Side-chain swaps in a minibinder for a DNA repair methyltransferase

The binder covers a helix and its neighbouring loops on methylated-DNA--[protein]-cysteine S-methyltransferase from Spirochaetaceae, a surface that mixes exposed tyrosines with acidic side chains.

Target sequence, possibly one domain of the protein: MNPNNVSATVFTHSMKSPIGPLYLAVDRDGAVLRISYTPVHDDLSDFRVEENRYACGELAYQLEEYFQGRLHHFELDVVLEGTDFQMDVWSRVQKIPFGSTMTYGEVAQKVGRKFAAQAVGRAVGINPVPIVIPCHRVVPKSGGLGEYSLSRLDAVRGREIKEFLLELEGVHTGEG

Starting binder, with 70 residues and two helices: DVEEIIEKIKIYIKMIARFIEQIEEILEKAKKNGSITPEEIEQLKQLFKNIFRALKRIIEFLIELREEMR

Predicted complex (target, then binder):
């Protein structure tokens, strides 16, 4: 018997939002592990998964306040896993203030990879905790919204969500 | 700055109030049913844990507030 073979517990909950259901996952201490626009499963297979509305209560509350326009900065612990580059990108994106944007190239420059805008795009596309890590604030230099394909969203739905989030934050997303 | 720290504290106070409302709802359901289930006990434990974390955060913000007011 291997005494070190312990499955960590993850608590999940789905909540309503103006952009459809959000699927939440936190650890035992309430630290955020996942936010998904589609049901959370498969990628948590190494965990003991338990639905627990109240364990997700801090995250759910702050998301509610964000969508109501009353909260501009999340006060939550987040646990991320990824390559060093992915972690650098998500850390820089987290510093983009509510109502502000950065281009993919600007993020690339900030992480020391000046010509890696496409690689930044790929890293933000797999952000495990959208909204709290605000990848919607990363936009193309050319204007427009760019892609928002998190949680395997189709391109149309992803752009609708990104547009909604930016408009909630008072960012003008372009117009005819 | 001072105003932003105060707003963070207010957010946490309102969040605690939400958790207290949820505690009251669970207790009222148990009273109506004449018993409390093991599941309800675990829900209450989680809500109190949420409140303790929120209070700890408020204390941290109060320390920051004192630093900003120097």
């Amino acid at each position: 018997m291997n005494p070190n073979n312990v499955s960590a517990t993850v608590f999940t909950h789905s909540m309503k939002s103006p952009i459809g259901p959000l699927y939440l996952a936190v650890d035992r201490d309430g630290a955020v592990l996942r936010i998904s626009y589609t049901p959370v499963h498969d990628d948590l297979s190494d965990f003991r998964v338990e639905e627990n509305r109240y364990a997700c209560g801090e995250l759910a509350y702050q998301l509610e306040e964000y969508f109501q326009g009353r909260l501009h900065h999340f006060e939550l612990d987040v646990v991320l896993e990824g390559t060093d580059f992915q972690m650098d990108v998500w850390s820089r994106v987290q510093k983009i203030p509510f109502g502000s944007t950065m281009t993919y190239g600007e993020v690339a420059q900030k992480v020391g990879r000046k010509f890696a805008a496409q690689a930044v795009g790929r890293a933000v596309g797999i952000n495990p905790v959208p909204i709290v890590i605000p990848c919607h604030r990363v936009v193309p230099k050319s204007g427009g919204l760019g892609e928002y394909s998190l949680s395997r969203l189709d391109a149309v739905r992803g752009r609708e969500i990104k547009e909604f989030l930016l408009e909630l934050e008072g960012v003008h997303t372009g117009e005819g | 700055d001072v105003e932003e720290i105060i707003e963070k504290i207010k957010i946490y106070i309102k969040m605690i109030a939400r958790f207290i409302e949820q505690i009251e709802e669970i207790l009222e359901k148990a009273k109506k049913n004449g018993s409390i289930t093991p599941e309800e006990i675990e829900q209450l434990k989680q809500l109190f844990k949420n409140i303790f974390r929120a209070l700890k955060r408020i204390i941290e913000f109060l320390i920051e507030l004192r630093e900003e007011m120097r």

All structures and effects on binding described here come from computation, and none was measured. Each mutant is made from the baseline, the best binder so far, and compared with it.

1. What happens with R to M at position 18 and F to Y at position 19? Binder R18 lies against target Y61 and forms a salt bridge with E64, while F19 covers target G57 and E58. Result: Computed binding goes down, and the baseline stays. M18 keeps only Y61, and Y19 just grazes its partners, although binder Y12 gains a hydrogen bond to target E58. The added hydroxyl may fit poorly against the target helix, but neither swap is tested alone.

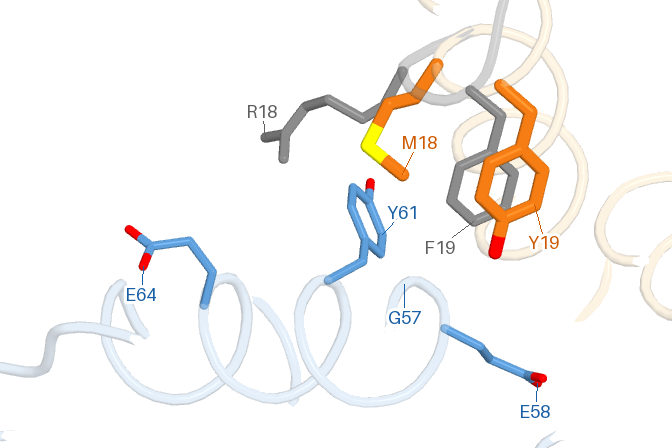
R to M at position 18 and F to Y at position 19, with old side chains gray, new ones orange, and target G57, E58, Y61 and E64 blue. In every panel, a dashed line is a polar contact in that particular model; a bond that most other predictions lack is treated as absent in the text.

2. How does the binder fare with M to L at position 15 and F to M at position 19? M15 rests on target E58 and Y61, and F19 on target G57 and E58. Result: It is predicted to bind far worse and is set aside. No reliable bound arrangement emerges, so contacts cannot explain the loss.

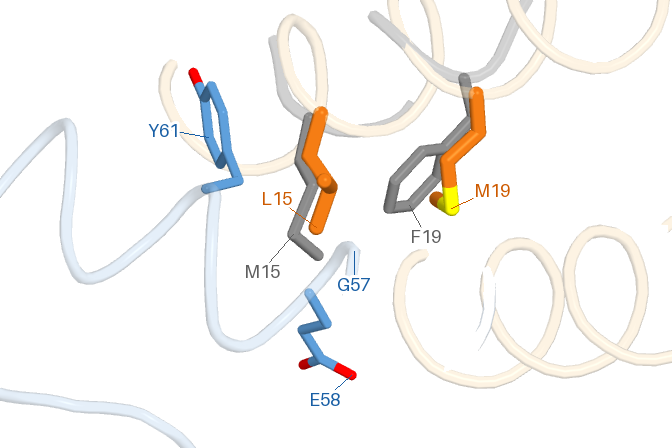
M to L at position 15 and F to M at position 19, near target G57, E58 and Y61.

3. What about I to L at position 11 and Q to N at position 43? I11 touches target L71, and Q43 touches target Y54. Result: Computed binding goes up, making this the baseline. L11 reaches target Y61 and E75 as well as L71, while N43 stays on Y54. Leucine branches farther from the backbone and may fill this space better, though either swap could contribute.

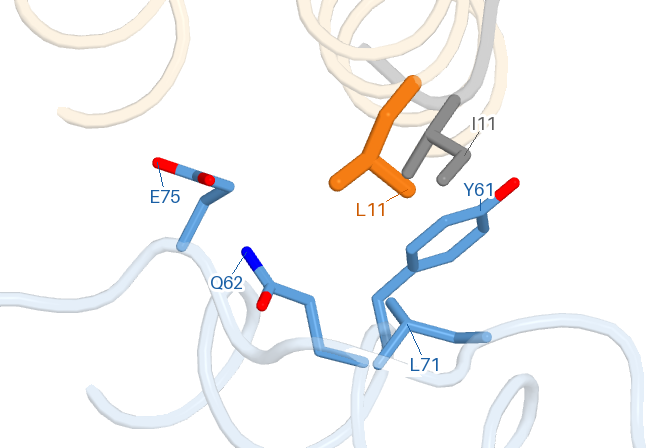
I to L at position 11, near target Y61, Q62, L71 and E75.

4. What follows from L to R at position 11 and N to H at position 50? L11 contacts target Y61, L71 and E75, and N50 hydrogen-bonds to the backbone of target Y54. Result: The pair is expected to hurt and is dropped. R11 meets target E65, L71 and the R70 backbone. H50 bonds to the target backbone at Y54 and A55 and leans on G57 and E58. However, binder K8, Y12 and F19 lose contacts, suggesting that the larger side chains displace their neighbours.

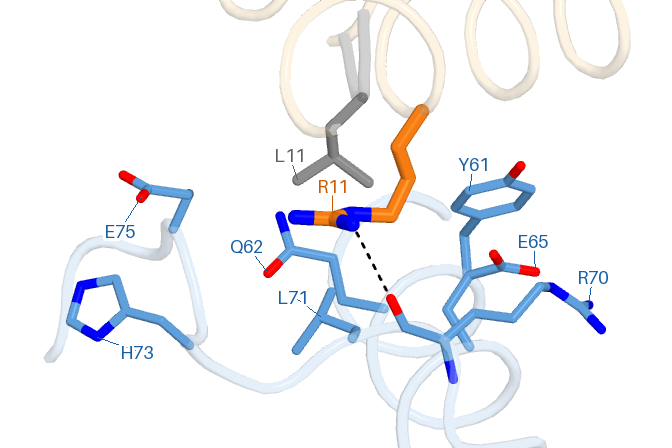
L to R at position 11, near target Y61, E65, R70, L71 and E75.

5. What do R to I at position 18 and L to W at position 47 do? R18 engages target Y61 and E64, and L47 sits against target Y54. Result: Computed binding goes down sharply, so the baseline holds. The binder cannot be placed with confidence. Tryptophan might crowd Y54, but there are no contacts to confirm this.

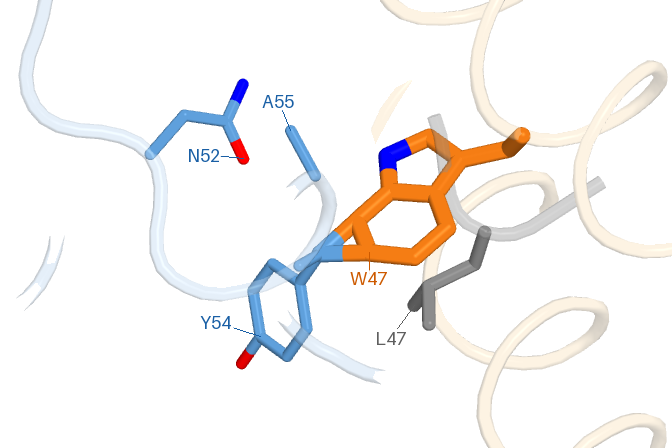
L to W at position 47, near target N52, Y54 and A55.

6. How do F to A at position 19 and N to D at position 43 compare with the baseline? F19 covers target G57 and E58, and N43 touches target Y54. Result: This mutant is predicted to bind worse and is not kept. D43 retains Y54 and adds a hydrogen bond to target N52, but A19 makes no lasting contact. Losing the ring over the glycine probably outweighs the new bond.

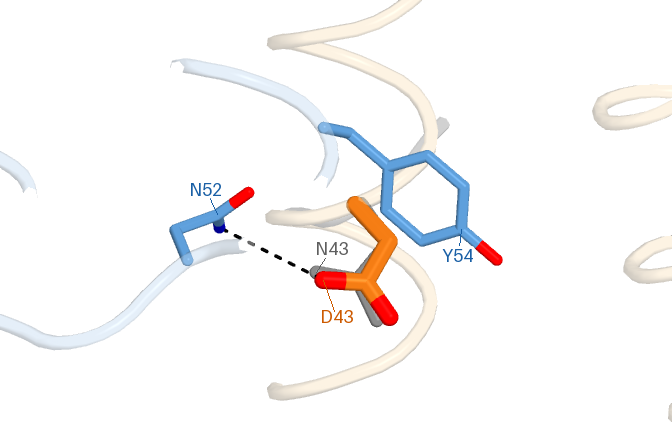
N to D at position 43, near target N52 and Y54.

7. What comes of K to M at position 8 and N to F at position 43? K8 forms a salt bridge with target E75, and N43 lies on target Y54. Result: Computed binding is about the same, and the baseline stands. M8 touches E75 without pairing charges, F43 spans target N52 and Y54, and several other contacts shift. Added packing may offset the lost bridge.

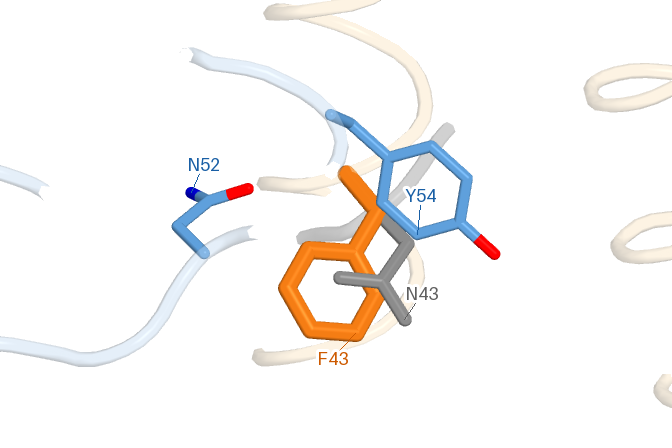
N to F at position 43, near target N52 and Y54.

8. What is the effect of P to D at position 38 and Q to V at position 46? P38 has no stable partner, while Q46 rests on target Y54 and A55. Result: Predicted binding hardly moves, and neither swap is kept. D38 remains off the interface, and V46 touches the same residues, suggesting that the glutamine amide is dispensable.

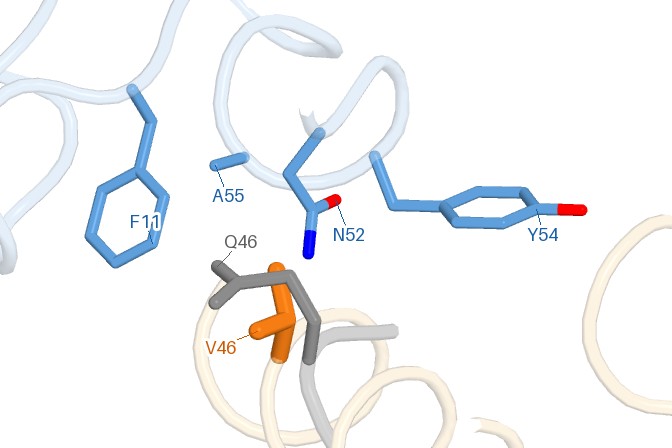
Q to V at position 46, near target F11, N52, Y54 and A55.

9. What happens with Y to H at position 12 and E to H at position 42? Y12 lies against target E75 and bonds to its backbone, while E42 has no regular contact. Result: The pair is expected to help and joins the baseline. H12 stays on E75 without the backbone bond, and H42 touches target F11 and hydrogen-bonds to E50. Replacing an acid near E50 may relieve repulsion and extend the interface, though its share is not isolated.

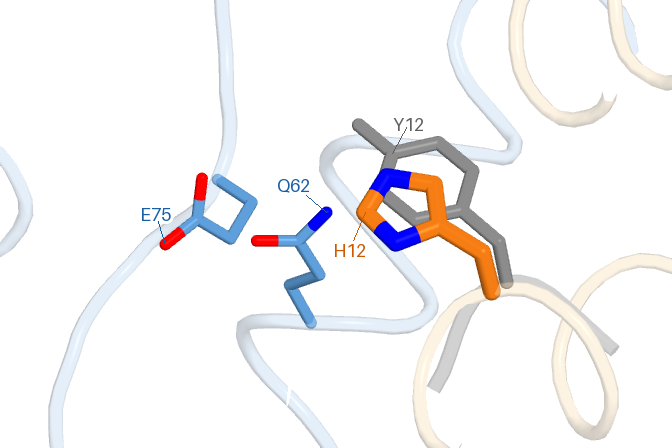
Y to H at position 12, near target Q62 and E75.

10. What about K to G at position 14 and I to E at position 63? K14 only brushes target Y61, and I63 has no lasting target contact. Result: Computed binding holds roughly level, leaving the baseline in place. Both positions stay peripheral, which probably explains the tolerance. Binder M15 gains target Q62 and binder H42 bonds to target N52, without evident benefit.

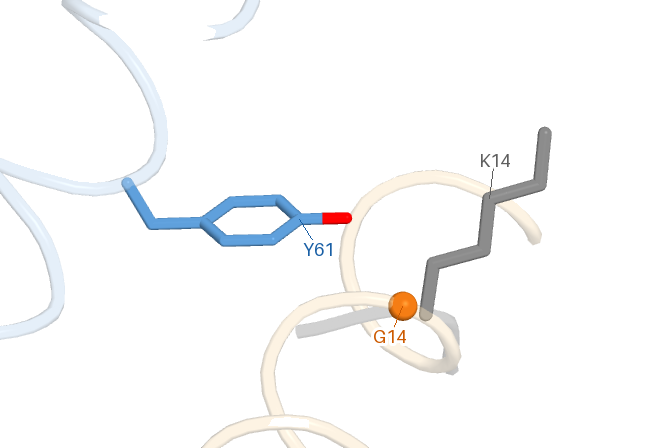
K to G at position 14, near target Y61.

11. How does a mutant with Q to H at position 46 and K to Y at position 49 fare? Q46 now touches target F11, Y54 and A55, and K49 hydrogen-bonds to the backbone of target R28. Result: It is predicted to bind about equally well and is not adopted. H46 keeps the same partners, while Y49 loses contact, so the R28 bond seems to matter little.

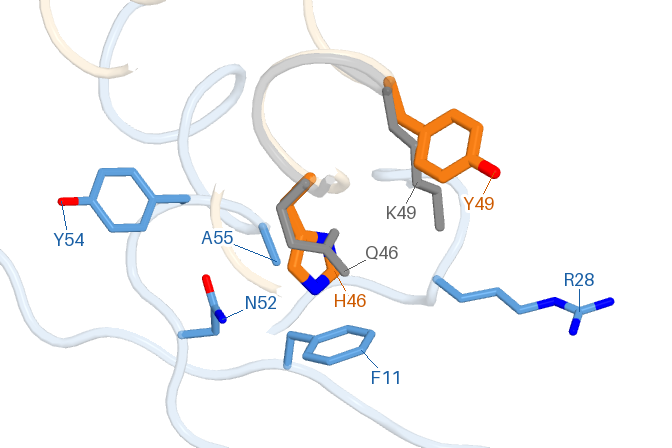
Q to H at position 46 and K to Y at position 49, near target F11, R28, Y54 and A55.

12. What do K to R at position 8 and L to V at position 47 bring? K8 lies along target E75 and pairs with its charge, and L47 touches target Y54. Result: Little change in binding is expected, and the baseline remains. R8 keeps the salt bridge and V47 still reaches Y54, so both swaps appear to preserve the relevant chemistry.

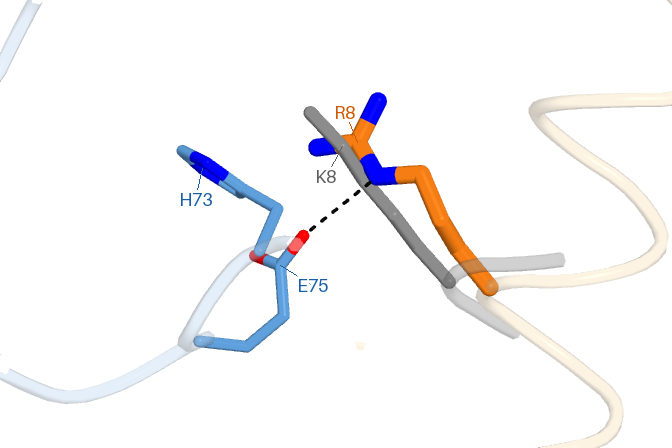
K to R at position 8, near target H73 and E75.

13. What follows from K to G at position 8 and R to L at position 57? K8 pairs with target E75, and R57 forms salt bridges with target E58 and D77. Result: Computed binding goes down steeply, and the mutant is discarded. Neither new residue holds on to the target. Removing both positive charges from this acidic patch is a likely cause, and glycine may also weaken the binder helix.

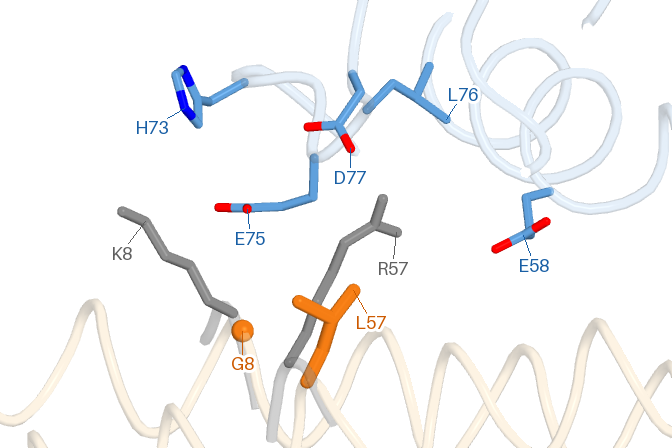
K to G at position 8 and R to L at position 57, near target E58, E75 and D77.

14. What comes of Q to P at position 22 and R to E at position 53? Q22 touches target Y54. R53 rests on target D29, bonds to its backbone and forms a salt bridge with E58. Result: These swaps are expected to hurt greatly and are dropped. P22 still touches Y54, but E53 only skims E58. Binder I26 and N43 also lose contacts, while M15, H42 and K49 gain some. Charge repulsion and a proline-distorted helix are both plausible causes.

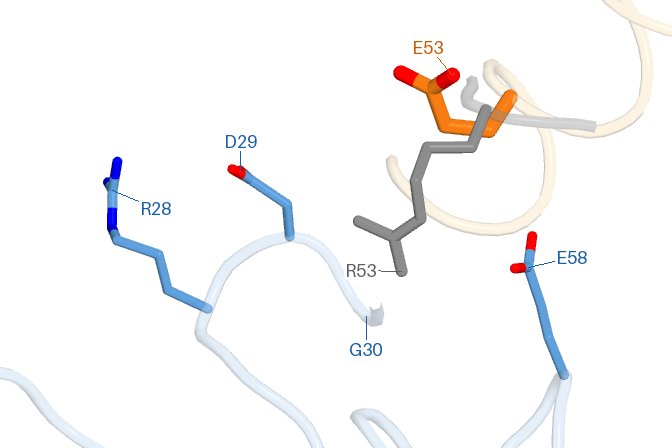
R to E at position 53, near target R28, D29, G30 and E58.

15. What is the effect of R to K at position 18 and R to P at position 53? R18 engages target Y61 and E64, and R53 holds target D29 and E58. Result: The mutant is predicted to bind much worse, so the baseline stays. K18 keeps only Y61 and P53 scarcely reaches E58, although binder N50 adds bonds to the target backbone. Proline probably both removes an anchor and strains the second helix.

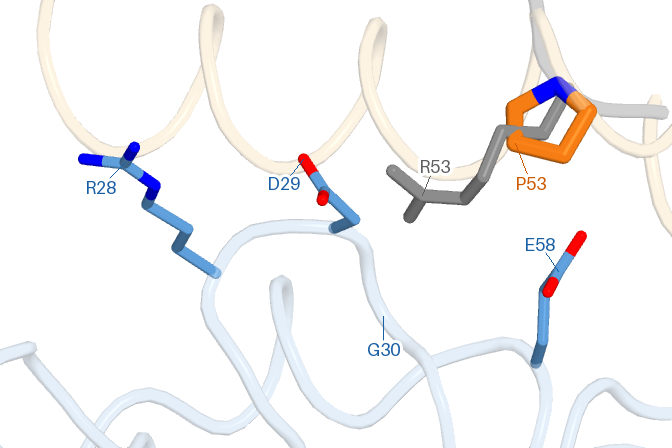
R to P at position 53, near target R28, D29, G30 and E58.

16. What happens with Q to I at position 46 and F to L at position 61? Q46 sits on target F11, Y54 and A55, while F61 grazes target E75. Result: This mutant is predicted to bind better and becomes the baseline. Both positions keep their partners. Binder H12 gains a hydrogen bond to target E75, M15 reaches target Q62, and R57 loses its bridge to target D77. Isoleucine may suit its largely nonpolar patch, but the contacts do not single out a cause.

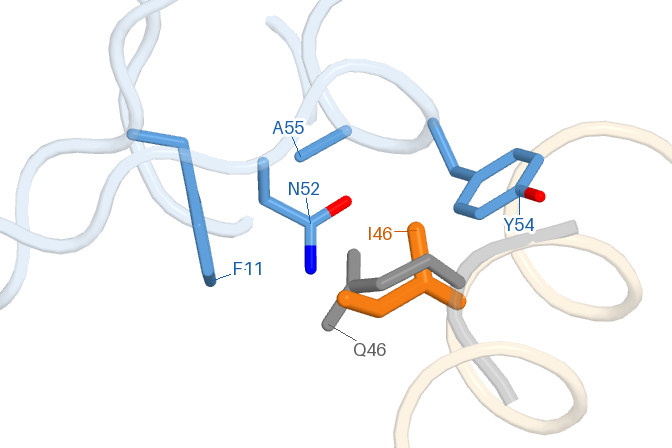
Q to I at position 46, near target F11, N52, Y54 and A55.

17. What about R to Y at position 18 and R to K at position 57? R18 contacts target Y61 and E64, and R57 now pairs with target E75. Result: Computed binding is essentially unchanged, and the baseline is retained. Y18 keeps Y61, and K57 makes only glancing contact with E75. Neither salt bridge seems essential here, perhaps because ring packing and the retained positive charge compensate.

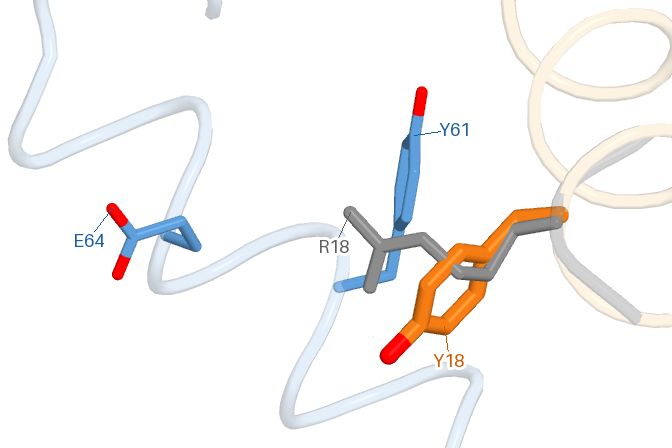
R to Y at position 18, near target Y61 and E64.

The best design is mutant 16, predicted to bind far better than the start, with a confidently modelled interface. It carries forward L11, H12, H42, N43, I46 and L61.

Final sequence: DVEEIIEKIKLHIKMIARFIEQIEEILEKAKKNGSITPEEIHNLKILFKNIFRALKRIIELLIELREEMR

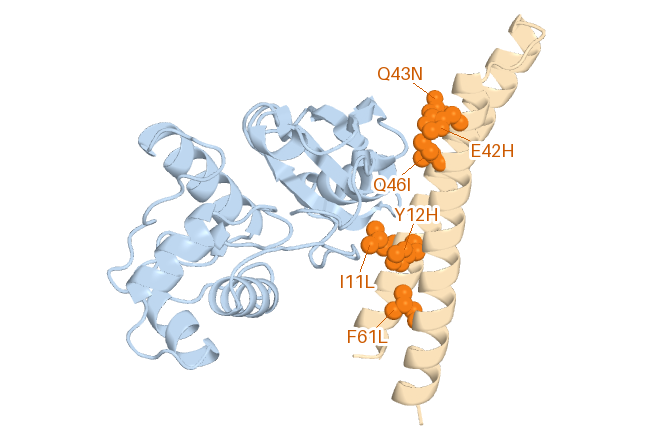
The final complex, with the target pale blue, the binder pale orange, and side chains that differ from the start as orange spheres.

What does this target want from a binder? Since the swaps came in pairs, single-position preferences are inferences. On the binder's first helix, the predictions favor nonpolar L11, M15 and F19 over target G57, E58, Y61 and L71, with arginine or tyrosine at position 18. They favor surrounding target Y54 with binder Q22, I26, N43, I46, L47 and N50, and placing hydrogen-bonding histidines at positions 12 and 42, beside target E75 and E50.

The predictions also favor positive charge facing the target's acids, notably binder R53 against target D29 and E58, supported by basic residues at positions 8 and 57. They weigh against replacing binder F19, stripping both supporting charges, putting an acid at position 53 or prolines mid-helix, and possibly adding bulk at positions 11, 47 and 50.